# Antibody Fv design against a Robertkochia four helix bundle protein

Target, a four helix bundle protein from Robertkochia: MNHLEIKSFEFSLNIVKFCKGLATEQKEYIISKQLLKSGTAIGANYREAAYAESRADFIHKMCISQKECNETIYWLDILQRSNDYDEEFQKQLKEEATVLMKLISKTILTAKRNRKAQKI

Starting Fv (heavy chain H: and light chain L:, each numbered sequentially): VH: QVQLQQPGAELVKPGASVKLSCKASGYTFLVYYMHWVKQRPGRGLEWIGRIMPLTLTTKYNEKFKSKATLTVDKPSSTAYMQLSSLTSEDSAVYYCARRSIRRSSGFDYWGQGTTLTVSS VL: QAVVTQESALTTSPGETVTLTCRSSTGAITTDSRVNWVQEKPDHLFTGLIGGISNRIPGVPARFSGSLIGDKAALTITGAQTEDEAIYFCALEEDGVAVFGGGTKLTVL

Here is the predicted structure of the unmutated complex.
């Protein structure tokens, strides 16, 4: 099983539980919705890339996953800086998202290099 | 009705280990910190450590780092503290207390405590 | 590693205003500090009163308030009642680590 697949799925599960807690326990309805959408989309777009019709399409779908990961980090940063929440909890999720960002970026770079090599 | 249920008493022999439980109900267990506190007569309160059930991340008082291990069982909403290599100095009342992720939060709900007696 | 210092005992009367203080050995308590106040009543009955410096936990009577007085955190009971006779602990939180004070025994006569 792919390392990125496992990590993105487990992160999605954690994001769902965290965002549900934000909504029900902390009445944070707006940021929880945004974070839920972007955080679960990382893995969703990664899974979609498995059915890409070309290497160019694969790179495109992985770039969408990369953008969703970046947006997720943004919403976690907003929570941290709001002064409403203890930063340690968001920090752990941000560390997980940062690991995903590195893996996605490496996958994109490898795919771009292989695409150039094939073209020649 | 937030409740933290702890057994009233535990009697154990020196050198053994014990696993103290704290069963949570009436709230979203996974997204609140669970703290553990030791009370001996005339000694006030000593903070032992905390765990975030969702991420399983822990922090410990250095004094208790080799004595206590914090875990959770997510399905049963139960936090555990294992105390190892028990001595008479470990005889105390042990509490669990929850804390939300909000910066302005406090230790709002406490268990009734487990009286641990270490005796031969 | 901080030492948190509280008065060991205070006595007040019903209807009086009393202030308990909490001091850190590592420096002044400021608006950025995270100080909690907890009440212990007989038979190990603990309840939270204040989170942060001044945030009253829901359900706590309005006579309890938290504040800063100089470099210390303070818990003020405005119009003390006989049921307020208890031990009051402050806890200072820093980077996810908590340190409790020795507790203040409040007697209401």
């Amino acid at each position: 099983m792919n390392h990125l697949e496992i990590k993105s799925f487990e992160f999605s599960l954690n994001i769902v539980k965290f965002c549900k807690g934000l909504a029900t326990e902390q009445k944070e309805y707006i940021i929880s919705k945004q974070l839920l959408k972007s955080g679960t989309a990382i893995g969703a777009n990664y899974r979609e890339a498995a059915y890409a019709e070309s290497r160019a399409d694969f790179i495109h779908k992985m770039c969408i996953s990369q953008k969703e990961c970046n947006e997720t980090i943004y919403w976690l940063d907003i929570l941290q800086r709001s002064n409403d929440y203890d930063e340690e909890f968001q920090k752990q999720l941000k560390e997980e998202a940062t690991v995903l960002m590195k893996l996605i970026s490496k996958t994109i770079l490898t795919a771009k290099r292989n695409r150039k090599a094939q073209k020649i | 009705q937030v409740q933290l249920q702890q057994p009233g008493a535990e009697l154990v022999k020196p050198g053994a280990s014990v696993k103290l439980s704290c069963k949570a109900s009436g709230y979203t267990f996974l997204v609140y910190y669970m703290h553990w506190v030791k009370q001996r007569p005339g000694r006030g309160l000593e903070w032992i450590g905390r765990i975030m059930p969702l991420t399983l991340t822990t922090k410990y008082n250095e004094k208790f780092k080799s004595k206590a291990t914090l875990t959770v069982d997510k399905p049963s909403s139960t936090a555990y503290m294992q105390l190892s290599s028990l001595t008479s100095e470990d005889s105390a009342v042990y509490y669990c207390a929850r804390r939300s992720i909000r910066r302005s939060s406090g230790f709002d709900y406490w268990g009734q405590g487990t009286t641990l007696t270490v005796s031969s | 590693q901080a030492v948190v210092t509280q008065e060991s005992a205070l006595t007040t009367s019903p209807g009086e205003t009393v202030t308990l203080t909490c001091r850190s050995s590592t420096g002044a308590i400021t608006t950025d500090s995270r100080v909690n106040w907890v009440q212990e009543k007989p038979d190990h009955l603990f309840t939270g009163l204040i989170g942060g410096i001044s945030n009253r936990i829901p359900g706590v009577p309005a006579r309890f308030s938290g504040s800063l007085i100089g470099d210390k955190a303070a818990l003020t009971i405005t119009g003390a009642q006989t049921e307020d006779e208890a031990i009051y602990f402050c806890a200072l939180e820093e980077d996810g680590v908590a340190v409790f004070g020795g507790g203040t025994k409040l007697t209401v006569l």

All structures and effects on binding described here were computed, and none was measured in an experiment.

## 1. H:p.Val31Leu/H:p.Arg103Tyr

This mutant was predicted to bind far worse than the starting Fv. H:Val31 had rested against target Gly21, while H:Arg103 had lain along target Asn83, Asp84 and Tyr85, sharing a backbone hydrogen bond with Asp84. The mutant could not be placed reliably, and neither edit could be blamed alone.

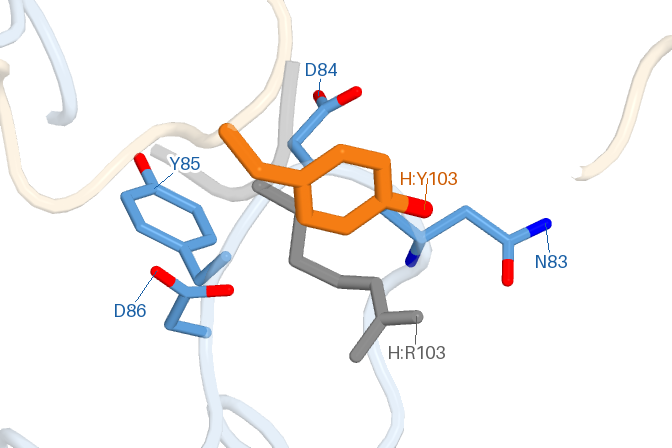
H:p.Arg103Tyr is shown by target Asn83 to Asp86, with the old side chain gray, the new one orange and target residues blue. Throughout, dashed lines are the polar contacts of just the one model drawn; the text goes by what most predictions agree on, which may be fewer bonds.

## 2. H:p.Arg103His

Predicted affinity fell sharply with histidine at this CDR-H3 position. No dependable binding mode emerged, but a short, rigid ring may have been a poor substitute for arginine's flexible chain along target Asn83 to Tyr85.

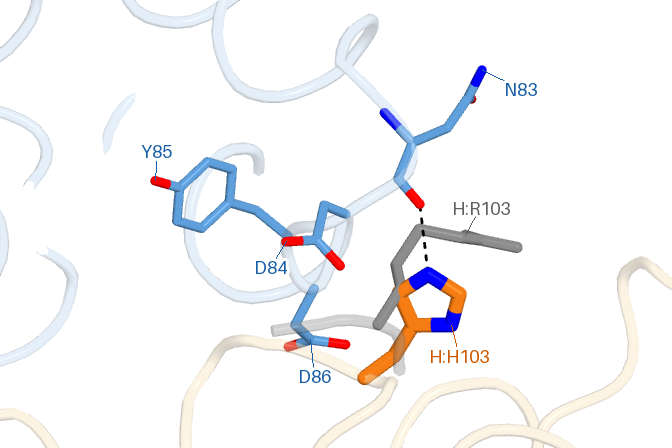
H:p.Arg103His is shown beside target Asn83 to Asp86.

## 3. H:p.Lys59Glu

This charge reversal in CDR-H2 was predicted to be damaging. H:Lys59 had leaned on target Glu88, whereas the glutamate made no lasting contact with the target. Repulsion between the two carboxylates was a plausible cause.

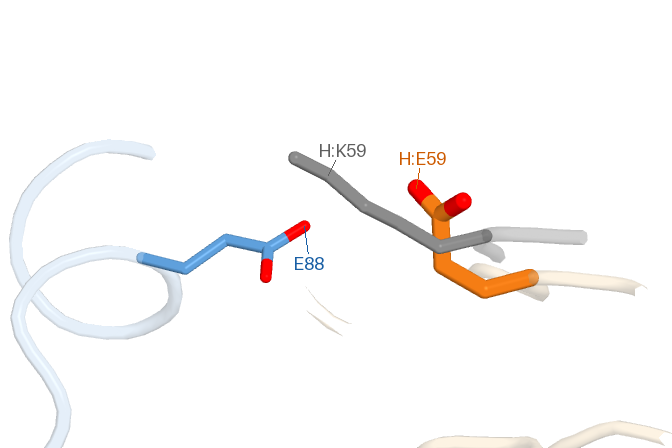
H:p.Lys59Glu is shown with target Glu88.

## 4. H:p.Tyr32Ser/H:p.Leu54His

By the model, this mutant was much less likely to bind. H:Tyr32 had packed against and hydrogen-bonded to target Glu25, and H:Leu54 had covered target Lys17 and Phe18. Serine lacks tyrosine's reach and histidine is more polar than leucine, so either could have hurt, though the mutant's placement was too uncertain to tell.

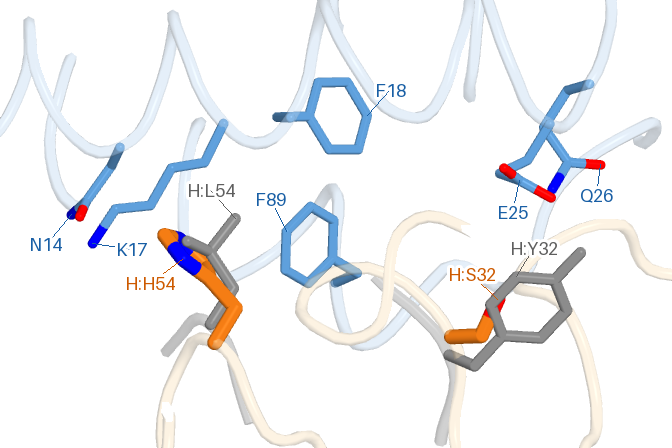
H:p.Tyr32Ser/H:p.Leu54His is shown among target residues including Lys17, Phe18 and Glu25.

## 5. H:p.Tyr27Arg/H:p.Arg103Leu

Together these edits were predicted to destabilize the complex. H:Tyr27 had only grazed target Glu25, while H:Arg103 had lain against target Asn83 to Tyr85. With no trustworthy structure for the mutant, contacts could not explain the loss.

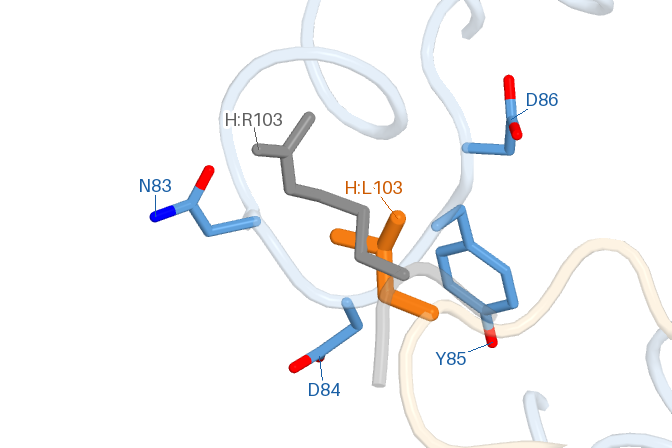
H:p.Arg103Leu is shown alongside target Asn83 to Asp86.

## 6. H:p.Thr55Val/H:p.Arg103Ile

This pair was predicted to bind better and became the working design. H:Val55 kept threonine's contact with target Gln92 and also reached Leu93, a nonpolar neighbor suited to a methyl in place of a hydroxyl. H:Ile103 preserved arginine's packing and its backbone bond to target Asp84, so these did not require a positive charge. Elsewhere, H:Lys59 gained a salt bridge to target Glu88. The benefit could not be assigned to either edit alone.

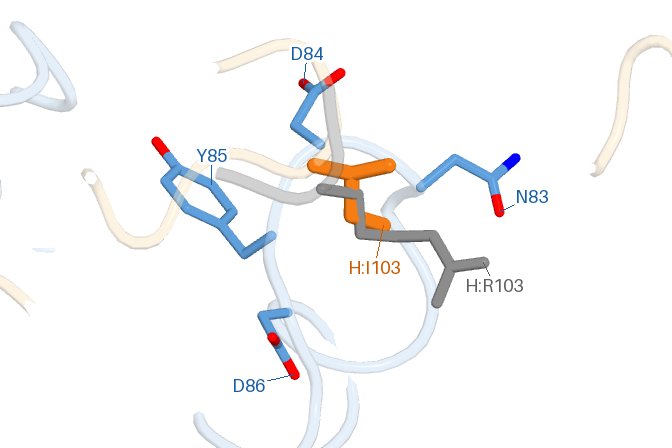
H:p.Arg103Ile is shown next to target Asn83 to Asp86.

## 7. H:p.Tyr33Arg

Arginine here was predicted to be severely damaging. H:Tyr33 in CDR-H1 had sat against target Asp86 and Phe89 and hydrogen-bonded to the Phe89 backbone. The mutant found no reliable position, suggesting that a positive charge near this acidic patch could not replace the ring and its hydroxyl.

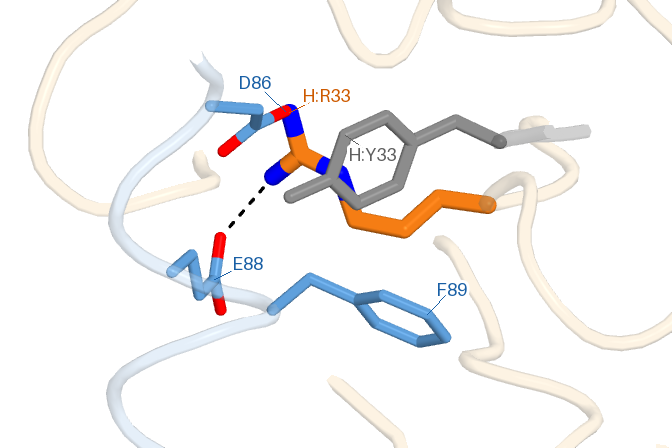
H:p.Tyr33Arg is shown with target Asp86, Glu88 and Phe89.

## 8. H:p.Ile103His

Predicted affinity fell when histidine replaced the isoleucine. H:His103 kept the earlier contacts and added hydrogen bonds to the backbone of target Asn83, Tyr85 and Asp86, but H:Tyr33 lost its bond to target Phe89. The new bonds may not have repaid that loss and the cost of stripping water from a polar ring.

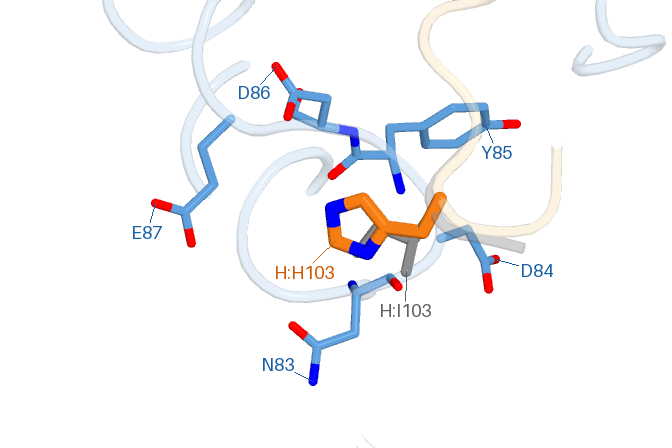
H:p.Ile103His is shown along target Asn83 to Glu87.

## 9. H:p.Thr57His/H:p.Arg102His

The two histidines were predicted to destabilize the complex greatly. H:Thr57 had contacted target Gln92, and H:Arg102 had both packed against and hydrogen-bonded to target Gln26 and Tyr85. Losing arginine's reach was one possible cause, but the edits were not separated and the mutant's binding mode remained unresolved.

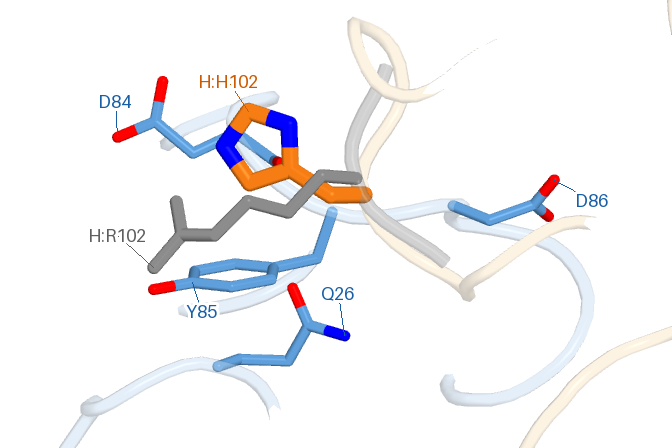
H:p.Arg102His is shown near target Gln26 and Asp84 to Asp86.

## 10. H:p.Thr28Asp

This edit was predicted to be advantageous and was carried forward. H:Asp28 retained its packing and backbone hydrogen bond with target Glu25, but traded threonine's side-chain bond for a close approach of like charges. Those local contacts did not explain the gain. It may have arisen elsewhere: H:Val31 now met target Glu25 and H:Ser104 hydrogen-bonded to target Asp84, although H:Ile103 lost contact with target Asn83.

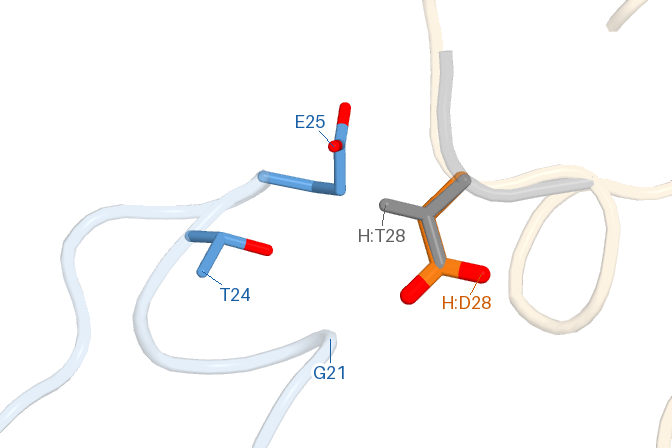
H:p.Thr28Asp is shown beside target Gly21, Thr24 and Glu25.

## 11. H:p.Ser104Pro

With proline here, the Fv was far less likely to bind, by the model. H:Ser104 had hydrogen-bonded to target Asp84 through both backbone and side chain. Proline has neither an amide hydrogen nor a hydroxyl and restricts loop shape, any of which could explain why no convincing complex formed.

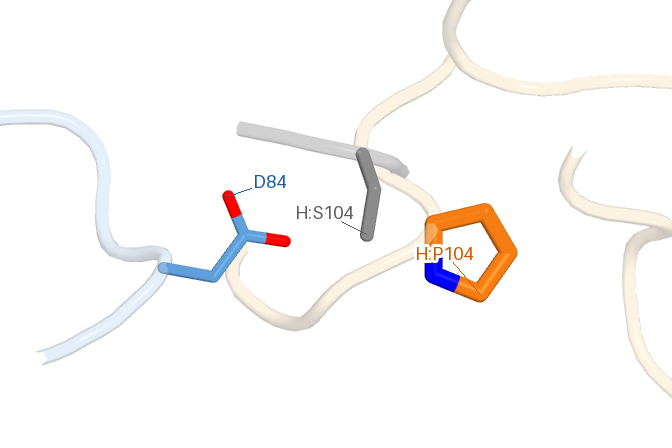
H:p.Ser104Pro is shown by target Asp84, overlaid on the earlier design's pose.

## 12. L:p.Asp95Asn

This CDR-L3 edit was predicted to be tolerated, with essentially no change, and was not kept. L:Asp95 had made no persistent target contact, and asparagine merely brushed target Glu88. The position seemed too peripheral for its charge to matter much.

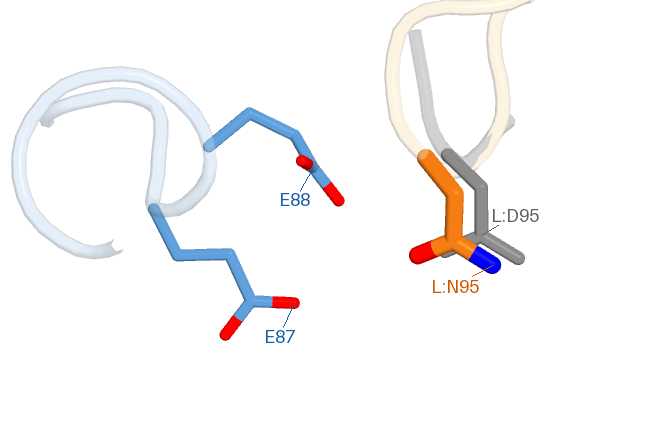
L:p.Asp95Asn is shown with target Glu87 and Glu88.

## 13. H:p.Ile101Asn

Predicted affinity fell steeply with asparagine. H:Ile101 had nestled among target Gln26, Tyr85 and Phe89, with a backbone bond to Asp86. Asparagine kept that bond and the Phe89 contact and hydrogen-bonded to Gln26, but gave up the other packing. H:Arg102 and H:Ser104 also lost hydrogen bonds to target Gln26 and Asp84, respectively. This partly aromatic site appeared to need nonpolar bulk.

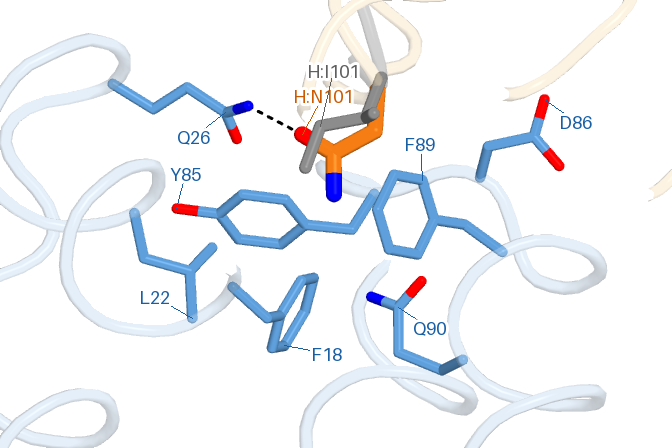
H:p.Ile101Asn is shown among target residues including Gln26, Tyr85, Asp86 and Phe89.

## 14. H:p.Tyr33His/H:p.Leu54Met

The mutant was predicted to bind much worse. H:Tyr33 had hydrogen-bonded to target Asp86 and the Phe89 backbone, while H:Leu54 had touched target Lys17, Phe18 and Phe89. The new contacts could not be established. Histidine may have been too short to reproduce tyrosine's bonds, though methionine could also have contributed.

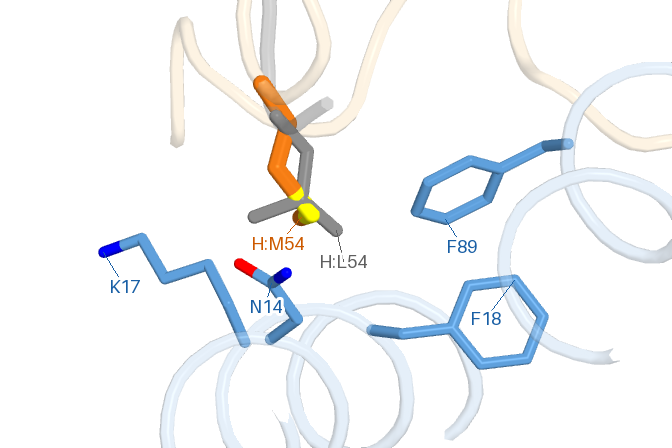
H:p.Leu54Met is shown with target Asn14, Lys17, Phe18 and Phe89.

## 15. H:p.Met52Phe

Phenylalanine was predicted to stabilize the complex and joined the working design. Like methionine, it lay against target Phe89, where a rigid aromatic partner may have fitted more snugly. H:Val31 gained contact with target Phe18, and H:Ile103 with target Asp86. In exchange, H:Leu54 left target Phe89, L:Arg34 lost its salt bridge to target Asp86, and L:Asp95 approached the like-charged target Glu88.

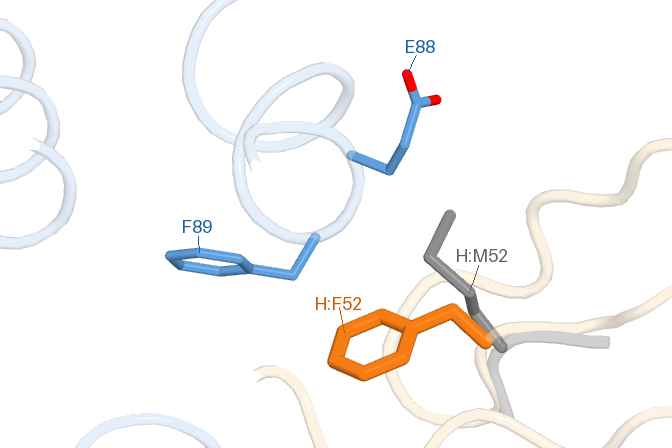
H:p.Met52Phe is shown next to target Glu88 and Phe89.

## 16. H:p.Leu30Asp/H:p.Phe52Leu

This combination was predicted to be strongly damaging. H:Asp30 still met target Lys17, and H:Leu52 still met target Phe89. However, H:Val31 and H:Tyr33 lost packing against target Phe18 and Glu88, respectively, and H:Arg102 lost its hydrogen bond to target Gln26. New salt bridges, from H:Asp28 to target Lys17 and H:Arg50 to target Asp86, apparently did not compensate. Each edit's share remained unknown.

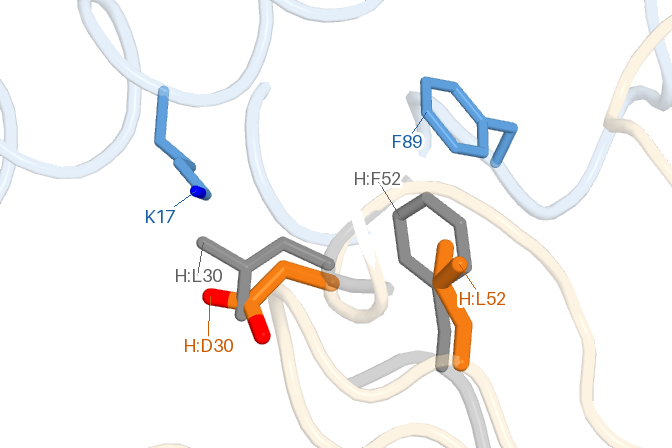
H:p.Leu30Asp/H:p.Phe52Leu is shown with target Lys17 and Phe89.

## 17. H:p.Ile101Leu

The leucine mutant was predicted to bind far worse. It retained the contacts with target Tyr85, Asp86 and Phe89 but shifted from Gln26 to Phe18, while H:Tyr33 lost contact with target Glu88. H:Arg102 regained a hydrogen bond to target Tyr85, and L:Arg34 its salt bridge to target Asp86. These mixed changes did not explain so large a loss, though isoleucine's branching close to the backbone may have mattered.

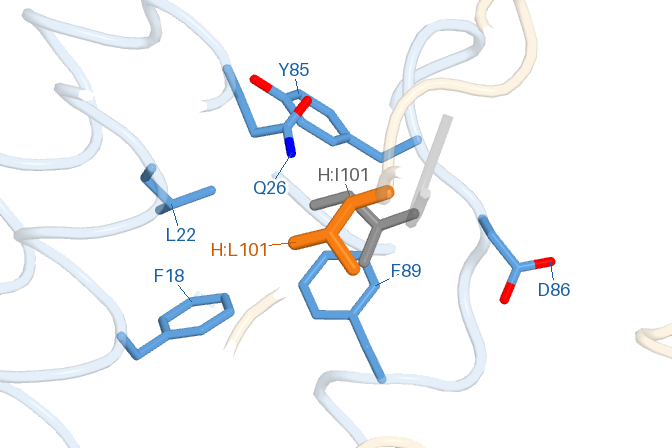
H:p.Ile101Leu is shown among target residues including Phe18, Gln26, Tyr85 and Phe89.

## The final design and what the predictions favored

The best design was mutant 15, carrying H:p.Thr28Asp/H:p.Met52Phe/H:p.Thr55Val/H:p.Arg103Ile. It was predicted to bind far better than the starting Fv, with a confidently modelled interface.

Final sequence: VH: QVQLQQPGAELVKPGASVKLSCKASGYDFLVYYMHWVKQRPGRGLEWIGRIFPLVLTTKYNEKFKSKATLTVDKPSSTAYMQLSSLTSEDSAVYYCARRSIRISSGFDYWGQGTTLTVSS VL: QAVVTQESALTTSPGETVTLTCRSSTGAITTDSRVNWVQEKPDHLFTGLIGGISNRIPGVPARFSGSLIGDKAALTITGAQTEDEAIYFCALEEDGVAVFGGGTKLTVL

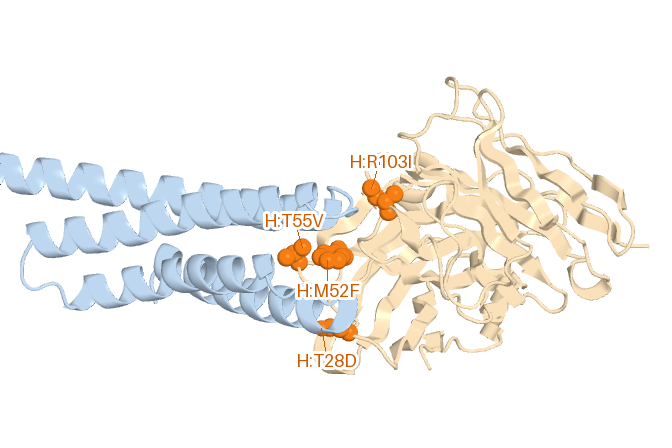
The final complex is shown with the target pale blue, the binder pale orange and side chains that differ from the start as orange spheres.

The heavy chain carried the modelled interface. Around target Phe89, the predictions favored tyrosine at H:33, phenylalanine at H:52 and specifically isoleucine at H:101. Along the target's Asp84 to Asp86 loop, they favored backbone pairing from H:Ile101 and H:Ile103, supported by polar contacts from H:Arg102 and H:Ser104. Target Glu88 was better served by lysine than by an acid at H:59.

On the target helices, H:Asp28, H:Val31 and H:Tyr32 gathered around Glu25, H:Leu30 and H:Leu54 covered the Lys17 and Phe18 patch, and H:Val55 reached Leu93. Of these binder positions, only H:28 was tested alone.

The predictions argued against histidine at H:103, proline at H:104, replacing H:Tyr33, and even a conservative swap at H:101. Extra hydrogen bonds or salt bridges did not by themselves raise predicted affinity, and the favored edits largely preserved the existing packing while adding to it.